# Mutations in a minibinder against a BLUF domain-containing protein

The target is a BLUF domain-containing protein from unclassified Bacterioplanoides.

Target sequence: MPLVRLIYASKKTEDWNDSELESVIKSAQEHNHRHLVTGCLCFNRKYFMQCLEGSRSQVNLIYNRIIQDKRHKEVELMCYQYIDERDFGEWDMYYVPDSKITQELILKYSGVNDLDPYAMTNTGALRFLKEAVEQTSGIRT

Starting binder sequence: SITYNILTAVKALFRYLMQQVDALAETGLVSPAEIRRIRRRIRKAFRPILRPLYAVAEEEAEEEEEEEEQQ

Modelled complex:
Amino acid sequence: MPLVRLIYASKKTEDWNDSELESVIKSAQEHNHRHLVTGCLCFNRKYFMQCLEGSRSQVNLIYNRIIQDKRHKEVELMCYQYIDERDFGEWDMYYVPDSKITQELILKYSGVNDLDPYAMTNTGALRFLKEAVEQTSGIRT
Amino acid sequence: SITYNILTAVKALFRYLMQQVDALAETGLVSPAEIRRIRRRIRKAFRPILRPLYAVAEEEAEEEEEEEEQQ
Repeated sequence: MPLVRLIYASKKTEDWNDSELESVIKSAQEHNHRHLVTGCLCFNRKYFMQCLEGSRSQVNLIYNRIIQDKRHKEVELMCYQYIDERDFGEWDMYYVPDSKITQELILKYSGVNDLDPYAMTNTGALRFLKEAVEQTSGIRT
Repeated sequence: SITYNILTAVKALFRYLMQQVDALAETGLVSPAEIRRIRRRIRKAFRPILRPLYAVAEEEAEEEEEEEEQQ
């Protein structure tokens, strides 16, 4: 099965409760580990941006569940590509809150003082995530 | 599978090492720049180990899926 990378952005709903974040991350890490899916999740108060790497079938399955998840909205596919190797294979899900990222990096790719994935190109989103993991250890990976 | 178990173990070791680097960072004995360099070196060391393990584990998972569909 071919290896693919998928990047999407989404907006938190008004229903979002920050207390659920740790449980969501742990559940995703357990599911991803079992299905050989790796990736990175970056977020702030308004937005999520996530990269998924894995088999085409597993990444598509997870993405279908993501677009049906009611805890976010306006899911926008930014990148879907075949890849030869993983960029985030060390983690089942690398977790990066925007508070752990330098303002210089945010401005470089977002063009504003706040993390806004909707302002990024697809190649810019990937480069942002790859640089972001160099700035933090990843919380609870 | 044996491959999956090895992959799991290697990832657990990576996680342990990164946790130790986090603990080192909390001591303040090492600059933030040096901490970032240590993390980068650990990631660089693990990638060539993980790459073939993922390739074999994915092959094994596909074979299991095909066998289940035929039953």

All structures and binding effects described here are predictions, and none has been measured.

## K11P/E62P

K11P/E62P may render the binder far less potent than the reference, the best design so far and here the starting sequence. In the reference, binder K11 forms a salt bridge with target D92, and binder E62 hydrogen-bonds to the backbone of target M1. The variant cannot be placed confidently on the target. Proline removes both charged side chains and may distort both binder helices, so neither mutation can be singled out.

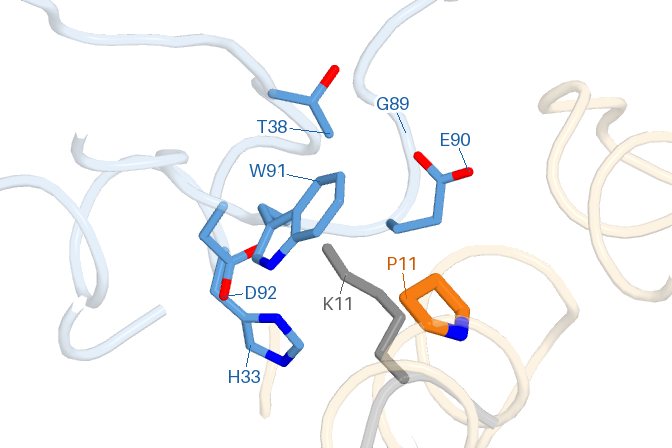
K11P, overlaid on the reference pose near target E90, W91 and D92, with the old side chain gray, the new one orange and target residues blue. Each close-up shows one of several predicted models, with close polar atoms joined by dashes; some don't hold up in repeat predictions, and the text doesn't count them.

## R36K/Y54A/A61Y

Given R36K/Y54A/A61Y, binding is expected to be greatly diminished. No reliable pose emerges. Of the original helix 2 residues, R36 has no lasting contact and A61 only grazes target L36, whereas Y54 rests against target T38, R86 and G89 and hydrogen-bonds to the G89 backbone. Losing its ring and hydroxyl is the likeliest cause, although Y54A is not tested alone.

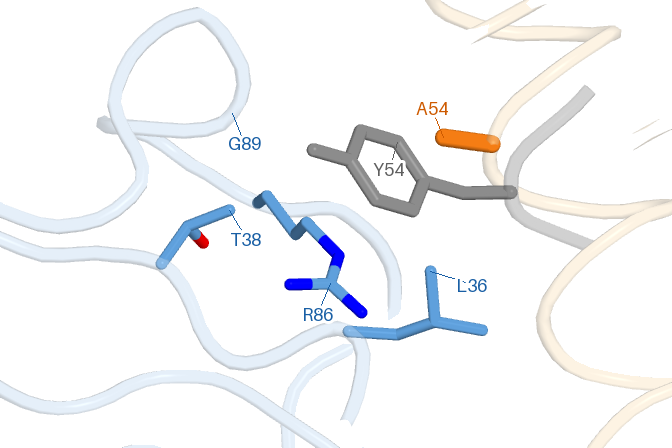
Y54A beside target L36, T38, R86 and G89.

## Y4F

Should the binder carry Y4F, its predicted affinity will rise. In helix 1, Y4 hydrogen-bonds to target H33 and leans on L36. Phenylalanine gives up the hydrogen bond but lies against H33, R34 and L36, suggesting that ring packing can substitute for the hydroxyl. This variant becomes the reference.

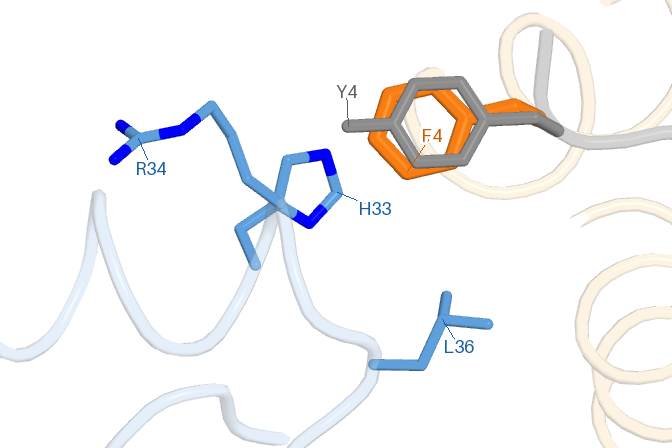
Y4F beside target H33, R34 and L36.

## E62R

The E62R variant is predicted to bind about as well as the reference. Binder E62 now only brushes target M1, and arginine finds no stable partner, which may explain why reversing the charge matters little. A salt bridge from binder R43 to target E134 also disappears. The mutation is not kept.

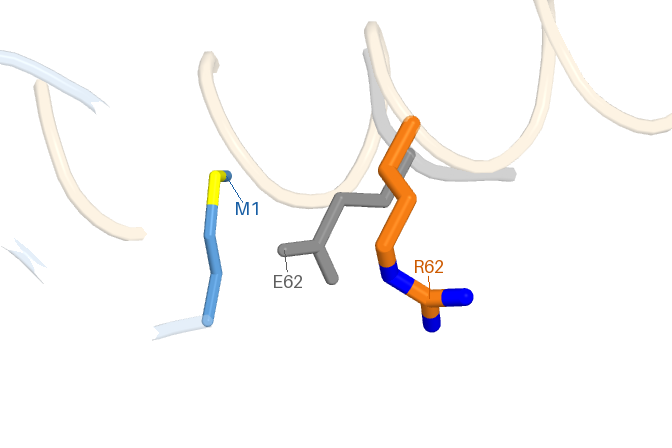
E62R near target M1.

## F4V/R47A

The F4V/R47A variant is modelled as a much worse binder than the reference. Valine loses the contacts of F4 with target H33, R34 and L36. In helix 2, alanine loses both the salt bridge of R47 to target E90 and its hydrogen bond to the D87 backbone. Both replacements appear too short to reach the target, and either could account for the decline.

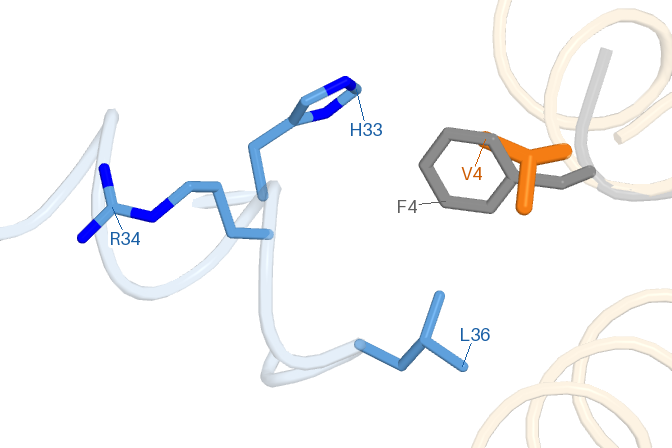
F4V beside target H33, R34 and L36.

## R15N/E58L

R15N/E58L may leave the binder about as potent as the reference, which is retained. Binder R15 has no persistent contact, and asparagine only skims target E90, W91, R140 and T141. L58 preserves the packing of E58 against target L36 but loses its salt bridge to R86. Binder M18 and D22 meanwhile pick up contacts with target R140. The bridge to R86 thus seems dispensable, unless these gains offset its loss.

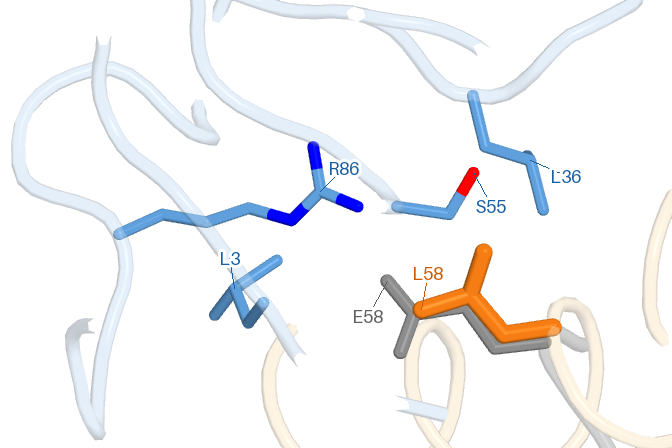
E58L among target L3, L36, S55 and R86.

## K11E/R51T

Given K11E/R51T, the expectation is sharply diminished binding. Binder K11 and R51 ordinarily form salt bridges with target D92 and E85, at opposite ends of an acidic loop, and the variant has no dependable pose. Threonine removes one positive charge, while glutamate reverses the other and may repel D92.

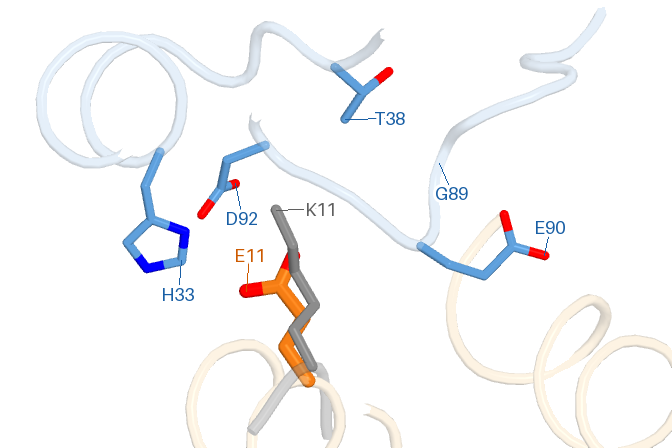
K11E, overlaid on the reference pose near target E90 and D92.

## A55D/A61R/E62R

With A55D/A61R/E62R, predicted affinity rises. All three lie in helix 2, where position 55 makes no sustained contact before or after. R61 reaches target L36 and Q58, whereas alanine only grazed L36, and R62 settles against M1. Binder R51 gains a hydrogen bond to the target D84 backbone, and binder E58 trades its bridge to R86 for a hydrogen bond to S55.

The long arginines plausibly extend the interface. Since E62R alone is neutral, the gain seems to require at least one of the other mutations. All three enter the new reference.

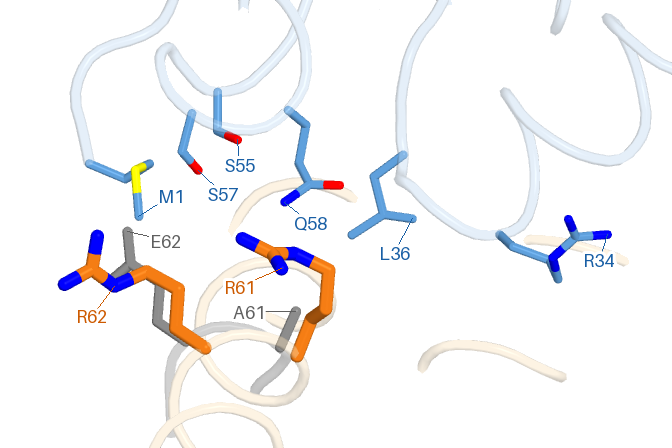
A61R and E62R near target M1, L36 and Q58.

## F4Y/T8S/E58F

The F4Y/T8S/E58F variant is predicted to bind far worse. Y4 keeps the ring contacts and adds hydrogen bonding to target H33. S8 retains the hydrogen bond of T8 to H33 but, lacking the methyl group, loses the packing. F58 spreads over target M1, L3, L36, G54 and S55 without the hydrogen bond to S55, and binder R61 leaves target Q58. Looser packing at position 8 or crowding at position 58 could be responsible.

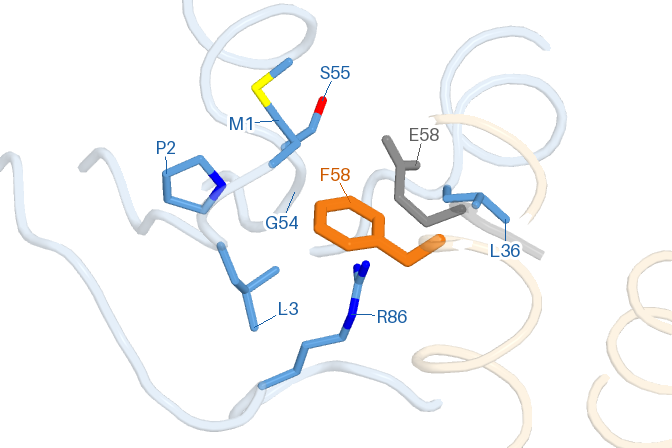
E58F among target M1, L3, L36, G54 and S55.

## F4Y

The F4Y variant is modelled as roughly as good a binder as the reference and is not adopted. Tyrosine regains the hydrogen bond to target H33 and keeps packing against H33 and L36, but loses R34. The earlier advantage of phenylalanine therefore appears to depend on the surrounding sequence. The result also points to T8S, E58F or their combination as the problem in the preceding variant.

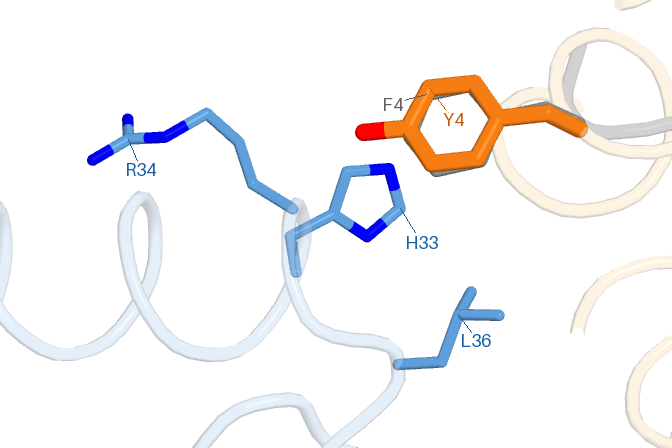
F4Y beside target H33, R34 and L36.

## R51N

R51N may leave potency essentially unchanged, and the reference stands. Asparagine replaces the salt bridge to target E85 with a hydrogen bond to the same residue and gives up the bond to the D84 backbone. A neutral polar group evidently suffices here. This makes K11E the stronger suspect in K11E/R51T, although threonine need not behave like asparagine.

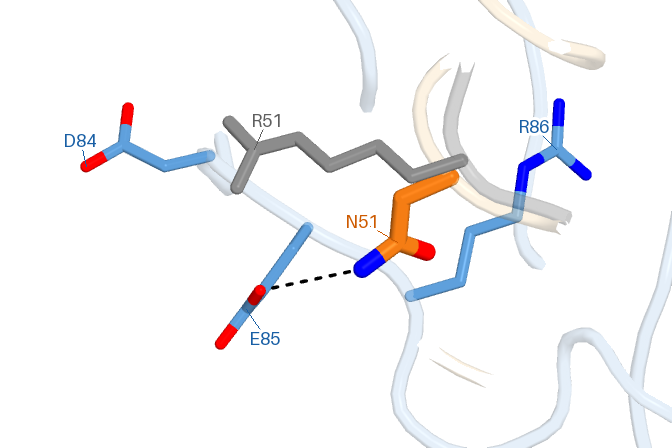
R51N beside target D84, E85 and R86.

## L7F/R15S

Given L7F/R15S, binding is expected to be severely diminished. The variant yields no trustworthy pose, yet binder L7 only brushes target L36 and R15 has no regular partner, so the contacts offer little explanation. Position 15 tolerates asparagine in an earlier variant, which hints that the bulkier F7 may be what disturbs the fit.

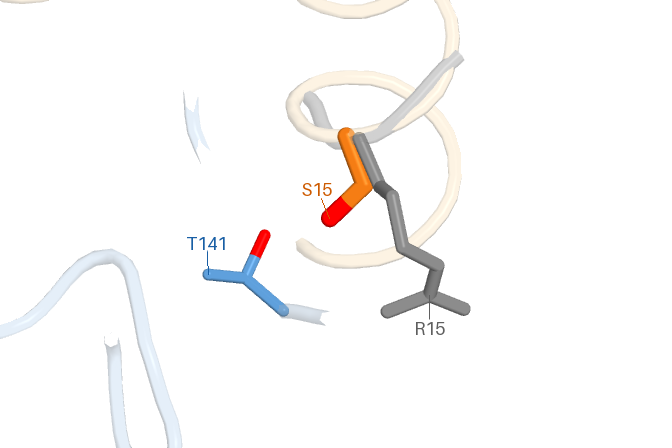
R15S, overlaid on the reference pose near target T141.

## F14Q

Should the binder carry F14Q, its predicted affinity will fall steeply. In helix 1, F14 lies against target E90 and W91. Glutamine stays on E90 and hydrogen-bonds to it, but loses W91. Binder R47 also loses its bond to the target D87 backbone, and polar links to E134 and S137 disappear. This single mutation suggests that a new hydrogen bond cannot replace a nonpolar ring against the tryptophan.

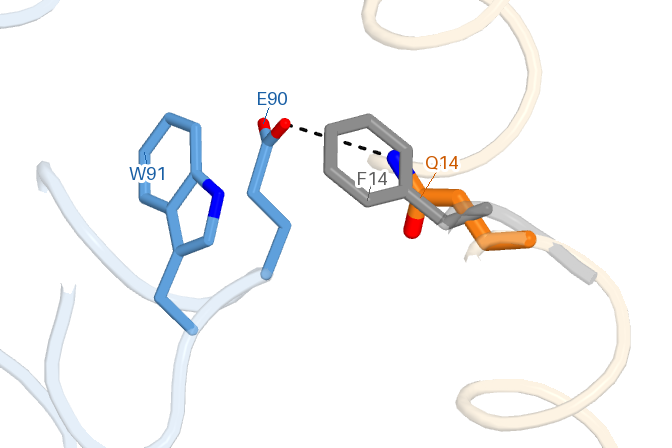
F14Q beside target E90 and W91.

## L50Q/R61W

The L50Q/R61W variant is predicted to bind much worse. Binder L50 packs against target E90, which glutamine scarcely reaches, and W61 keeps the contact with target Q58 but loses L36. Binder R43 also withdraws from target W91. Weaker nonpolar packing at position 50 is a plausible cause, but a poor fit of the rigid tryptophan cannot be excluded.

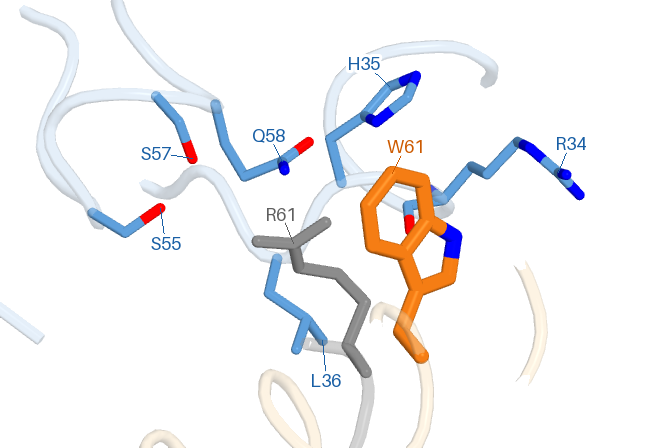
R61W near target L36 and Q58.

## L7N/R40K

The L7N/R40K variant is modelled as a far worse binder than the reference. Its position on the target is uncertain. Binder R40 forms a salt bridge with target E134, which lysine could in principle preserve, whereas asparagine makes position 7 polar and less helix-friendly. Both variants that replace L7 fare badly, suggesting a structural role beyond its slight contact with target L36, though each carries a second mutation.

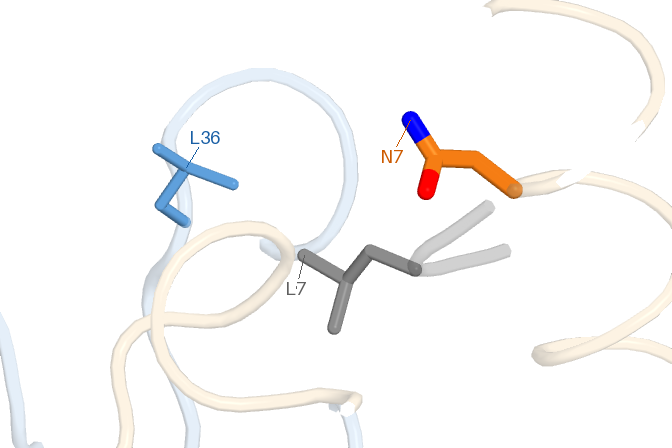
L7N, overlaid on the reference pose near target L36.

## F4Y/R39T

F4Y/R39T may render the binder more potent than the reference. Y4 again hydrogen-bonds to target H33 and packs against H33 and L36. In helix 2, R39 only grazes target T136 and S137, and threonine grazes S137 alone. Binder D22 and R43 lose their links to target S137 and E134, respectively. Because F4Y alone is neutral on this reference, the gain points to R39T, alone or together with Y4, although the contacts do not reveal why. Both mutations are kept.

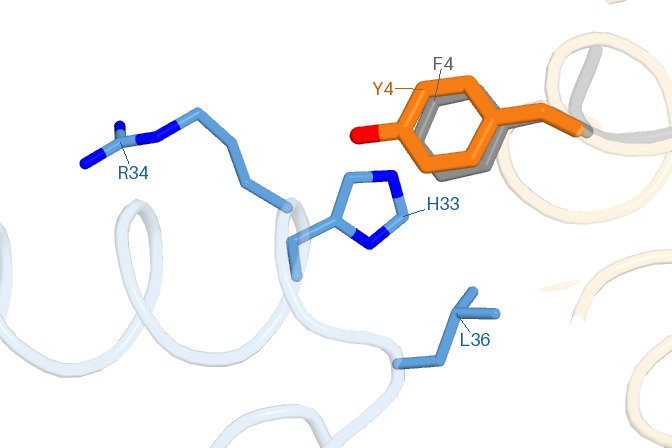
F4Y beside target H33, R34 and L36.

## The resulting design

This last variant is the best overall, with a confidently modelled interface and far better predicted binding than the start. Position 4 has returned to tyrosine, leaving R39T/A55D/A61R/E62R as the net change.

Final binder sequence: SITYNILTAVKALFRYLMQQVDALAETGLVSPAEIRRITRRIRKAFRPILRPLYDVAEEERREEEEEEEQQ

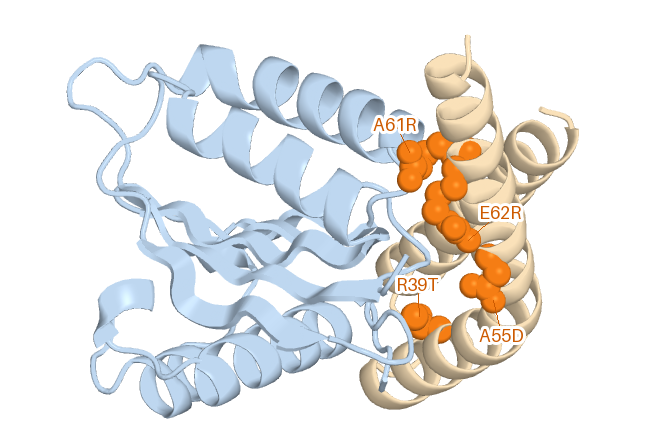
The final complex, with the target pale blue, the binder pale orange and side chains that differ from the start as orange spheres.

## What the target wants from a binder

Along the target loop from D84 to D92, the predictions favor positive charge combined with nonpolar packing. Binder K11 pairs with D92, while R43 and R47 engage E90 and the D87 backbone. F14 covers W91, L50 rests on E90, and Y54 supplies a ring and a hydrogen bond at G89. Position 51 accepts arginine or asparagine opposite E85.

Around target H33 and L36, they favor an aromatic residue at binder position 4, with T8 and L7 retained. Further along helix 2, the best design has E58 bonded to target S55, arginines at 61 and 62 against Q58 and M1, and D55 without a contact. The short T39 is preferred, at least alongside Y4.

The clearest change to avoid is replacing the F14 ring with a polar side chain such as glutamine. Evidence from combined mutations also argues against helical prolines, an acid at 11, shortening residues 4, 8, 47 or 54, a polar residue at 7 or 50, and large rings at 7, 58 or 61.